Side-chain requirements for a minibinder against a putative histone acetyltransferase-related protein

The target, a putative histone acetyltransferase-related protein from Hyphomicrobiales, presents a strand edge and nonpolar side chains interspersed with charged ones. A binder must satisfy the exposed backbone and cover the nonpolar surface without burying an unpaired charge. All structures and outcomes here come from computational prediction, and no binding has been measured.

Target sequence: MSVLLGADDQLLGFYAVNAHSVDYAELPKKYARTRPSHSSIPAAFISMIGVDQRFQGNGLGGILLVDALKKLARASETLGIAVVLMDVLDCGNEEATKRRLALYTGYGFSKLENAPLRLFLPIQDARALLI

Starting binder, 86 residues: MEIKEIKEVKTPEELLEVHIKIFKSGNFEEQRNAPPPDYSPEEYKAIKEEELKKGYGKSTEELRKLLSPEEIEEFVAFMLKNGFWQ

Here is the predicted structure of the unmutated complex.
């Protein structure tokens, strides 16, 4: 987990990535019942991105996303990562869901055909952020 | 607002402090960007209680100084609801 800190170490936001969990074949039971086309692909997840609701709409989500992608791009030098994955959960707030989709697709993430709220980014596009 | 830094959380103690801070703030609407674990509330509670006993790096006694028994119940429910599983 990485945290975005403001003045006086105020917690503005955070993200988590699970690069090591992609290499484990022993996923939770839901993966055994779910057969998305991506279960056979070496991947890393951005498992969480959170922004303090008082500071949303100030580009903090983008700052967190770029840092997460740079971290995964560096990790891919030693790990078999082909794609970055993330799920946009439908929390019942359609406008928040649309804003998150627009943020992620603006950074080059694409929807999966069978799961339109699951997004992927080829690791080469994440590595381009390091240049 | 002023941005100071992005900092990696490296120790179980730091992670516990961050999780409690997120929980007590009431200002985080977080998103699970990976499939959530398929646990019942009882299973998740048992997992988190075991982690709390073992591995936020301090004695169980120190943890109980930070959270009352009622707060522990609420914290575990918050962690599950908001997808703080890694």
């Amino acid at each position: 987990m990485s945290v975005l800190l403001g003045a006086d170490d105020q917690l503005l936001g955070f993200y988590a990535v699970n690069a090591h969990s992609v290499d484990y074949a022993e996923l939770p039971k839901k993966y055994a019942r779910t057969r998305p086309s991506h279960s056979s692909i070496p991947a890393a997840f951005i498992s969480m991105i959170g922004v303090d609701q008082r500071f949303q709409g100030n580009g903090l989500g983008g700052i967190l996303l770029v840092d997460a992608l740079k971290k995964l791009a560096r990790a891919s030098e030693t790990l078999g990562i082909a794609v970055v994955l993330m799920d946009v959960l439908d929390c019942g707030n359609e406008e928040a869901t649309k804003r998150r989709l627009a943020l992620y697709t603006g950074y080059g993430f694409s929807k999966l055909e069978n799961a339109p709220l699951r997004l992927f980014l080829p690791i080469q596009d994440a590595r381009a952020l390091l240049i | 607002m002023e941005i100071k830094e992005i900092k990696e959380v490296k120790t179980p103690e730091e992670l516990l402090e961050v999780h409690i801070k997120i929980f007590k703030s009431g200002n985080f609407e977080e998103q699970r960007n990976a499939p959530p674990p398929d646990y019942s509330p009882e299973e998740y509670k048992a997992i988190k209680e075991e982690e709390l006993k073992k591995g936020y790096g301090k004695s169980t006694e120190e943890l109980r100084k930070l959270l009352s028994p009622e707060e522990i119940e609420e914290f575990v429910a918050f962690m599950l609801k908001n997808g703080f599983w890694q």

The binder's first strand pairs with target V3 and L5, while its first helix, the following loop and F84 cover the surface around target L11, F14 and M48. Each variant is made from, and compared with, the parent sequence, meaning the best design so far. Changed positions always belong to the binder.

1. Binding-wise, the variant with I to K at position 6, P to Q at 35 and P to E at 37 is predicted to be severely impaired. Strand residue I6 rests against target L4 and D67 in the parent, whereas the two loop prolines make little or no contact. The variant cannot be placed reliably. A charge beside L4 or a more flexible loop could be responsible.

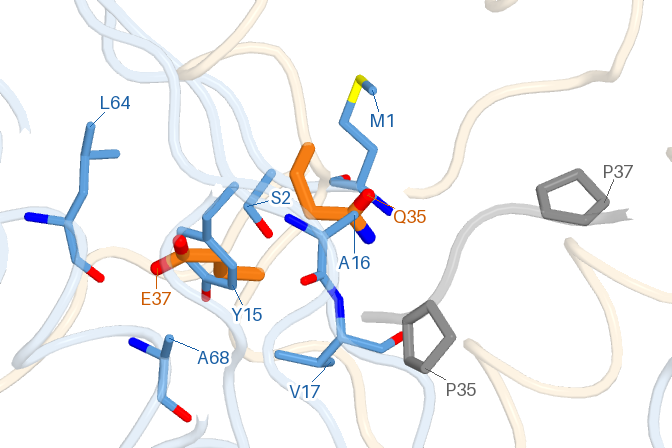
P to Q at 35 and P to E at 37, with the variant laid onto the earlier pose and target Y15, A16 and V17 drawn; old side chains are gray, new ones orange and target residues blue. Throughout, dashed lines are the polar contacts of just the one model drawn; the text goes by what most predictions agree on, which may be fewer bonds.

2. By the model's reckoning, the variant with P to E at position 36 and S to P at 59 is about as good a binder as the parent. Neither loop position holds a steady contact before or after, which probably explains the tolerance. The starting design remains the parent.

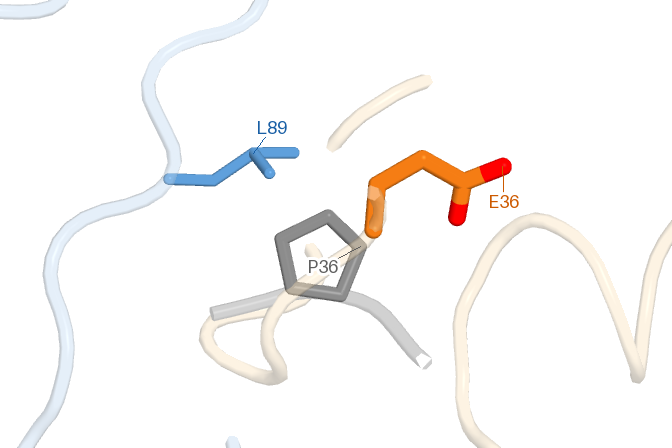
P to E at 36 and target L89, with the old binder laid onto the new pose.

3. The computed verdict on I to Y at position 6 with N to V at 33 is reduced binding. Y6 keeps target L4 and D67, reaches Y15 and hydrogen-bonds to the I63 backbone. In the loop, V33 adds contact with target M48 and D87 but lacks the backbone hydrogen bond that N33 makes with target S47. The added contacts bring no net benefit, and both changes are dropped.

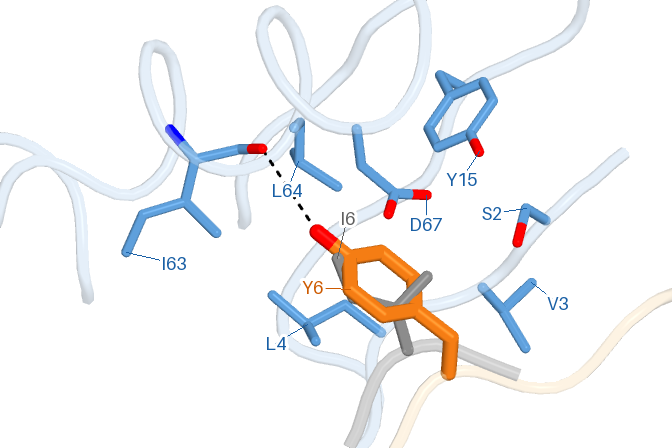
I to Y at 6, with target L4, Y15, I63 and D67.

4. Swap in K to R at position 7 and E to R at 51, and the design ends up a stronger predicted binder. R7 keeps the backbone pairing with target V3, lies against L5 and forms a salt bridge with D9, as suits a long cationic side chain. Position 51, in the second helix, has no steady contact either way. The credit cannot be divided, and both changes enter the parent sequence.

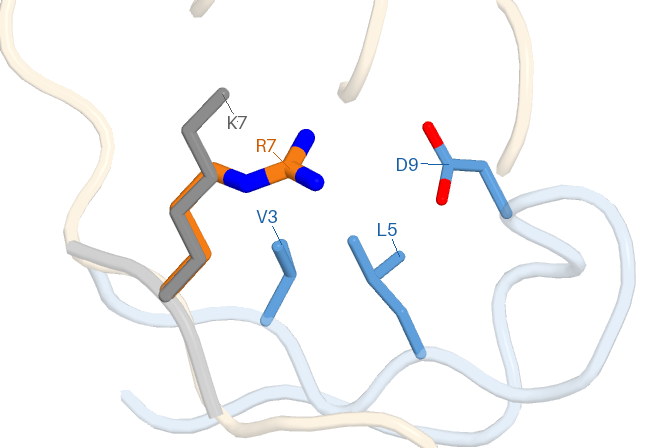
K to R at 7, with target V3, L5 and D9.

5. In the variant with R to K at position 7 and N to A at 27, modelled recognition of the target is about equal to the parent's. K7 loses the bridge to target D9. Loop residue A27 loses target R54 but keeps D52 and the backbone hydrogen bond with Q53. The bridge from position 7 therefore appears dispensable. The parent is retained.

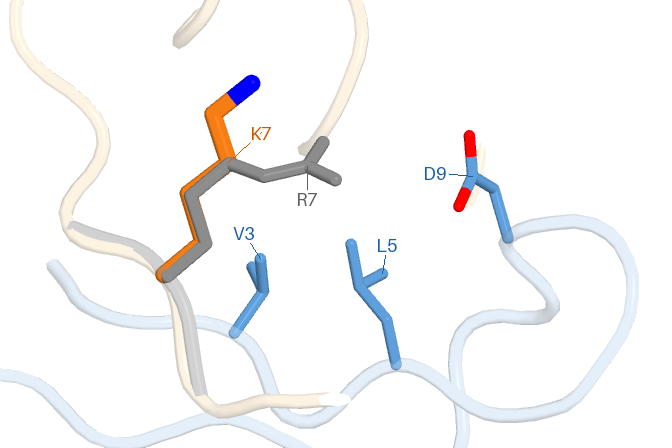
R to K at 7, with target V3, L5 and D9.

6. Think of I to V at position 22, Q to E at 31 and F to L at 84 as a large predicted downgrade to binding. In the first helix, the shorter V22 loses target L11, while L84 loses target M1 and F14. E31 trades target F14 and M48 for a salt bridge with R100. All three changes uncover nonpolar surface, a plausible shared cause.

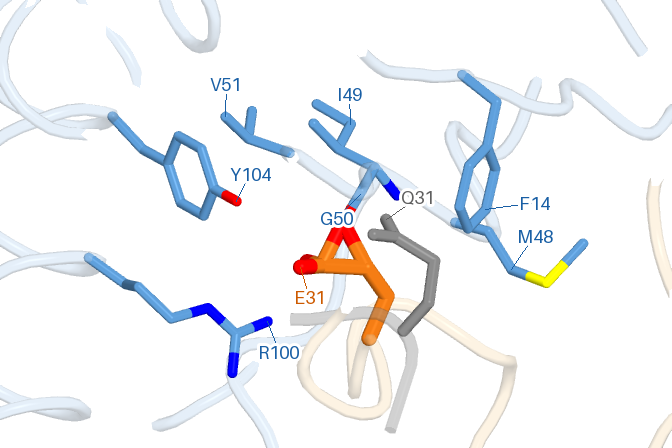
Q to E at 31 and target F14, M48 and R100, with the old binder laid onto the new pose.

7. Binding-wise, the variant with E to H at position 2, G to T at 26 and N to K at 27 is predicted to be impaired. Positions 2 and 26 only graze the target before and after. K27 keeps its backbone bond to target Q53 but leaves D52 and R54, and the pose shifts. Replacing a flexible loop glycine or placing lysine near R54 may contribute.

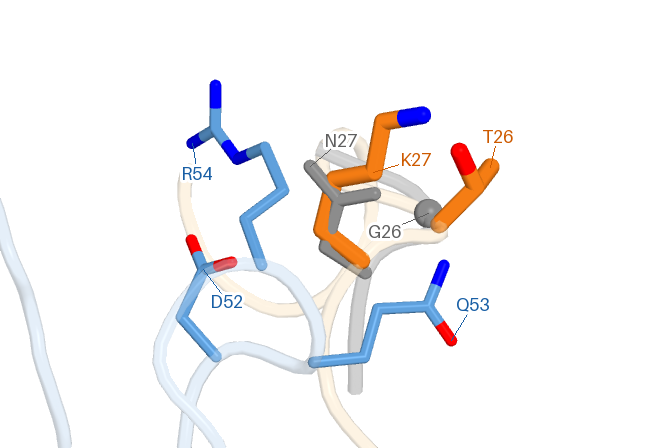
N to K at 27 and G to T at 26, with target D52, Q53 and R54.

8. By the model's reckoning, the variant with I to R at position 3, K to L at 4 and R to K at 7 is a much weaker binder. R3 gives up the nonpolar contact with target L60. L4 of the binder loses both the backbone pairing with target L5 and the salt bridge with D9. K7 also loses its D9 bridge, but variant 5 tolerates that, so suspicion falls on positions 3 and 4.

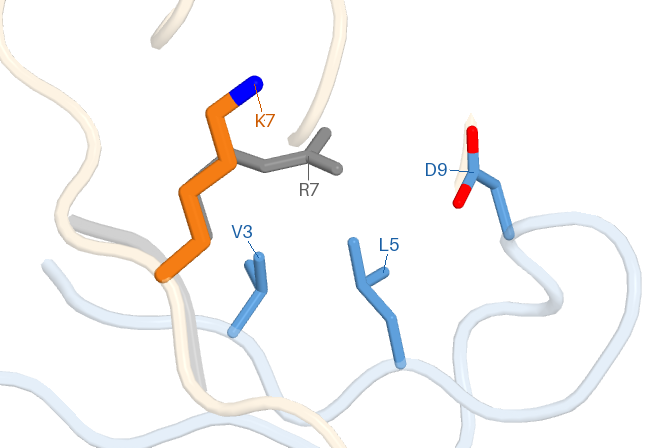
R to K at 7, with target V3, L5 and D9.

9. The computed verdict on E to Y at position 5, V to F at 9 and R to K at 32 is sharply reduced binding. In the parent, E5 and V9 form backbone bonds with target L5 and M1 respectively, while R32 only brushes target Q53. No dependable pose emerges for the variant. Aromatic bulk may disturb the strand pairing, although this cannot be checked.

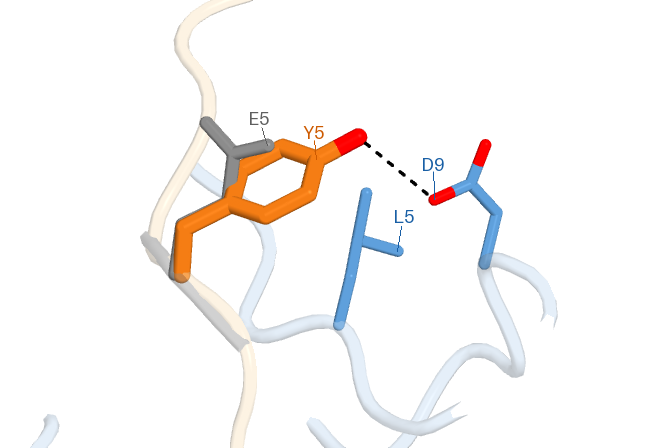
E to Y at 5, with target L5 and D9.

10. Swap in E to R at position 5, N to R at 27 and N to Y at 33, and the design ends up a weaker predicted binder. R5 replaces a like-charge approach to target D9 with a salt bridge, but R7 loses its own. R27 bridges to target D52 while sitting near the positive R54, and position 33 stays peripheral. The new ion pairs may thus be offset by competition and repulsion.

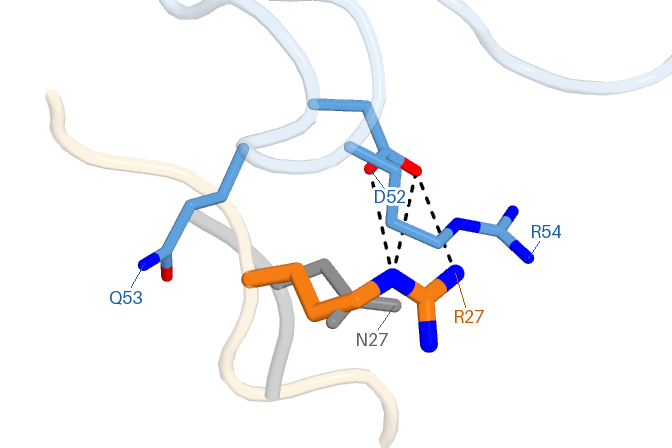
N to R at 27, with target D52, Q53 and R54.

11. In the variant with E to L at position 5 and E to D at 8, modelled recognition is far poorer than in the parent. E5 ordinarily pairs with target L5, and E8 forms a salt bridge with target K71. A shorter aspartate might not reach that lysine, but the variant's placement is too uncertain to tell.

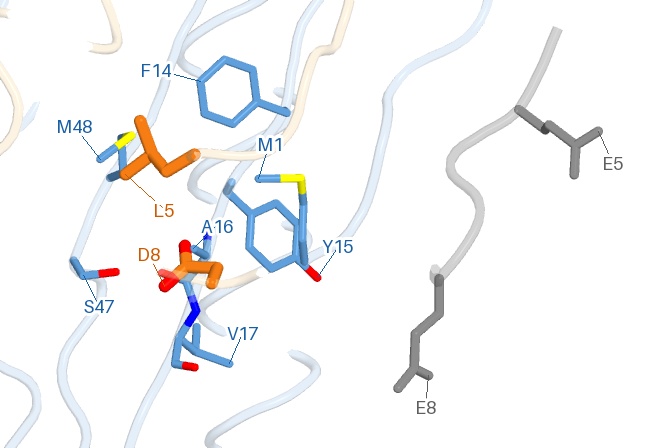
E to L at 5 and E to D at 8, with the variant laid onto the earlier pose and target M1, F14 and M48 drawn.

12. Think of R to K at position 7 with N to P at 33 as neutral for predicted binding. K7 again keeps target V3 and L5 without the D9 bridge, and P33 gives up only a glancing contact with target C91. Binder E29 takes over from E30 in pairing with target R100, which suggests an adaptable loop. The parent stands.

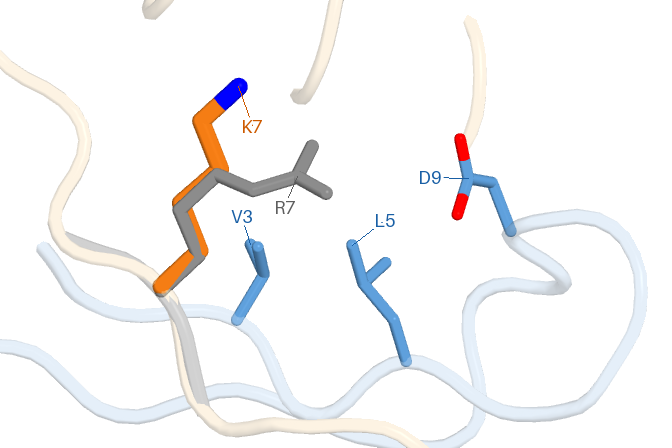
R to K at 7, with target V3, L5 and D9.

13. Binding-wise, the variant with E to Q at positions 5 and 8 is predicted to be impaired. Q5 keeps the strand pairing and removes the like charge near target D9, yet binder K4 and R7 both lose their bridges to D9. Q8 reduces the salt bridge with target K71 to a hydrogen bond. Weaker charge pairing along the strand is a reasonable explanation.

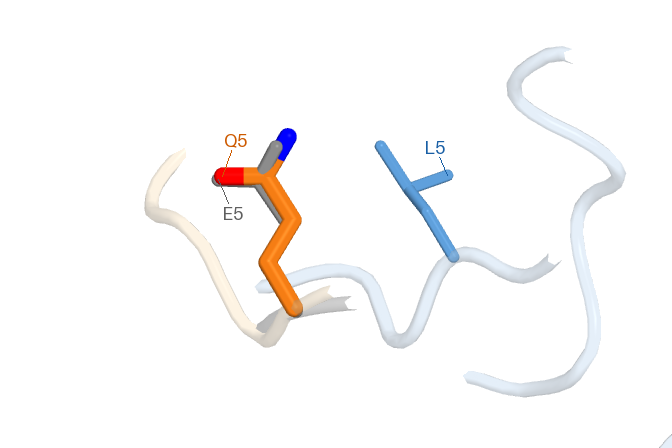
E to Q at 5, with target L5.

14. By the model's reckoning, the variant with H to A at position 19, N to A at 27 and R to E at 64 is a weaker binder. In the first helix, A19 nearly loses target M1, and neighbouring V18 loses target V3. A27 behaves as in variant 5, where it is tolerated. Either the smaller residue at 19 or the charge reversal at 64, a third-helix position without steady contact, is the likelier cause.

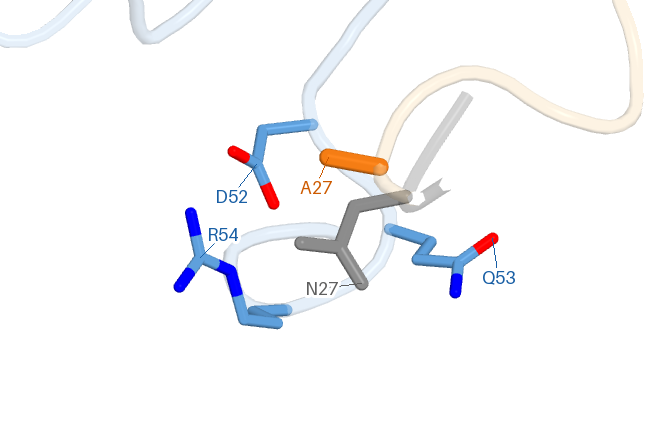
N to A at 27, with target D52, Q53 and R54.

15. The computed verdict on E to K at position 2, I to V at 22 and E to D at 30 is reduced binding. Position 2 remains marginal, and V22 again loses target L11. Loop residue D30 exchanges a salt bridge with target R100 for a backbone hydrogen bond. The recurrence of V22 in a weaker variant points toward isoleucine's extra reach without proving its value.

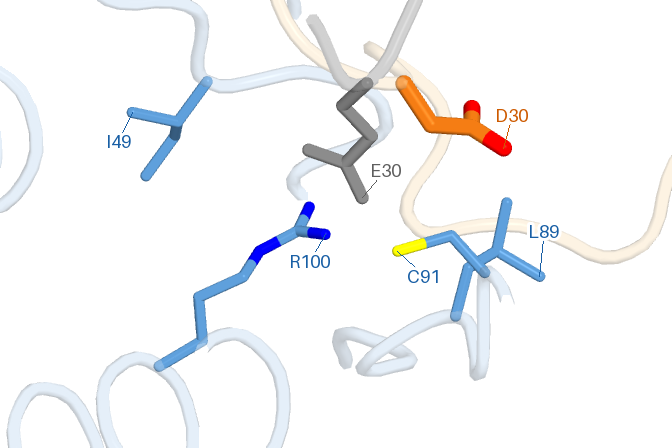
E to D at 30, with target L89, C91 and R100.

16. Swap in R to K at position 7, G to I at 55 and R to K at 64, and the design ends up a stronger predicted binder. K7 keeps target V3 and L5, and neither helical position, 55 or 64, makes a steady contact. Binder F28 regains target L12, while the bridges from position 7 to target D9 and from E30 to target R100 disappear. The contacts do not explain the gain, though replacing glycine may stabilize the second helix. All three changes enter the parent sequence.

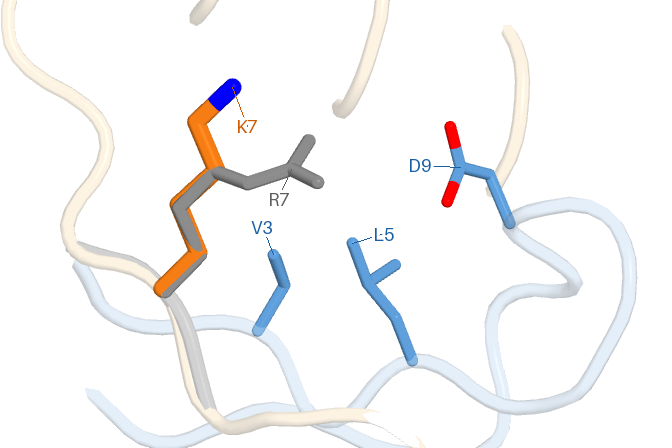
R to K at 7, with target V3, L5 and D9.

17. In the variant with H to L at position 19, N to S at 27 and Q to L at 31, modelled recognition is far poorer than in the new parent. L19 scarcely reaches target M1. S27 keeps its backbone bond to target Q53 and hydrogen-bonds to R54, while L31 adds target F14 to M48. Loosened contact with M1, also seen in variant 14, may contribute, but the contacts do not account for so large a loss.

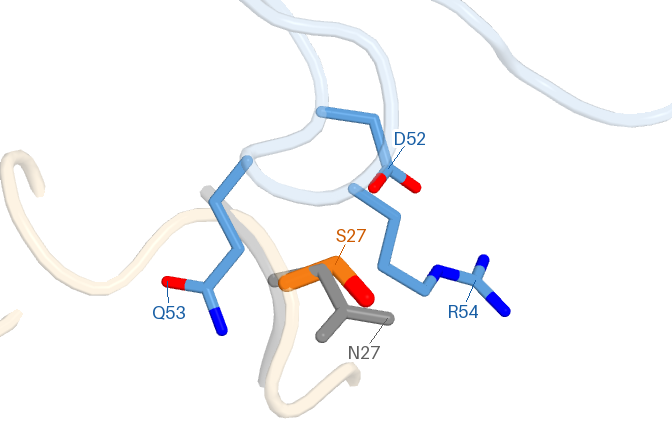
N to S at 27, with target D52, Q53 and R54.

18. Think of Q to V at position 31 with N to A at 33 as neutral for predicted binding. V31 extends contact from target M48 to F14 and G50, and position 33 remains peripheral. A small nonpolar residue appears to fit at 31 without a clear advantage, so the parent is kept.

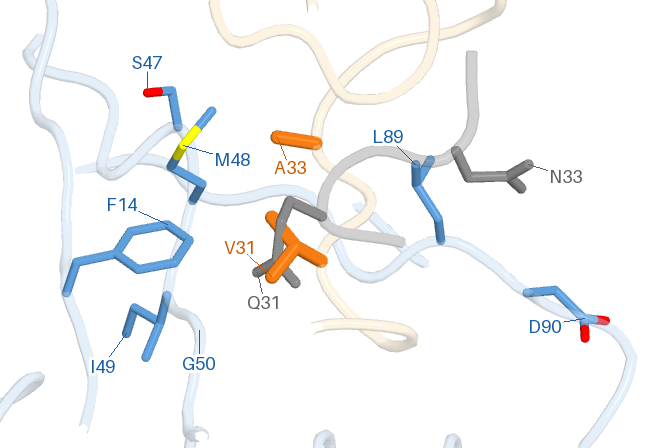
Q to V at 31 and N to A at 33, with target F14, S47, M48 and G50.

19. Binding-wise, the variant with M to R at position 1 and F to Y at 84 is predicted to be severely impaired. Binder M1 lies among target L12, F55, N58 and L60, of which R1 retains only F55. Y84 keeps target F14 and M48 but loses target M1. Both changes bring polar groups to largely nonpolar surfaces, and either could be costly.

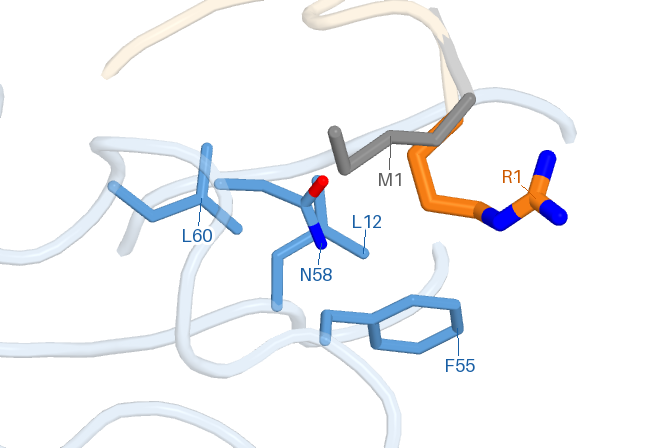
M to R at 1, with target L12, F55, N58 and L60.

The best design overall is variant 16: MEIKEIKEVKTPEELLEVHIKIFKSGNFEEQRNAPPPDYSPEEYKAIKEERLKKIYGKSTEELKKLLSPEEIEEFVAFMLKNGFWQ

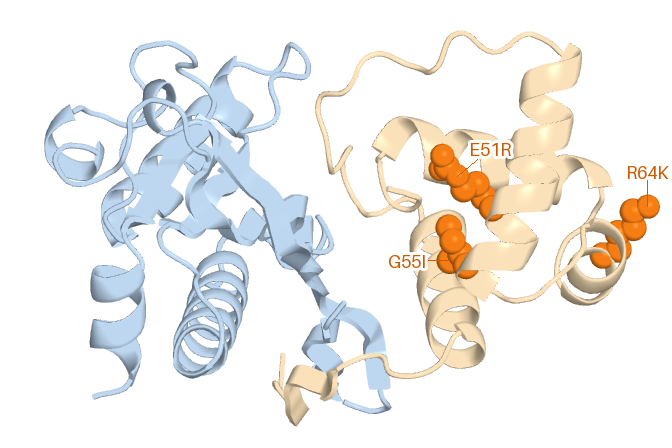
The whole final complex, with the target pale blue, the binder pale orange and side chains that differ from the start as orange spheres.

This design has a confidently modelled interface and is predicted to bind far better than the start. Position 7 has returned to lysine, so the net changes are E to R at 51, G to I at 55 and R to K at 64. None contacts the target steadily, which suggests an indirect effect through the binder's fold or charge.

The predictions favor a binder that keeps its backbone paired with the target's first residues, with K4 bridging to target D9, E8 bridging to target K71, and K or R at 7. They favor retaining E5 despite its proximity to D9. Nonpolar contact rests on binder M1 and I3 at target L60, I6 at target L4, I22 at target L11 and F14, and F84 at target M1, F14 and M48. Binder H19 also covers target M1. Binder F28, never varied, spans target L11 to F14 and G50 to D52. Position 27 accepts N or A while keeping its backbone bond to target Q53, and position 31 accepts Q or V.

Because changes come in groups, these preferences are inferences. The predictions argue against charges at the nonpolar anchors, shorter side chains at 22 or 84, aromatic bulk at 5, 6 or 9, and long cations at 27. An added salt bridge or extra contact does not by itself signal better predicted binding.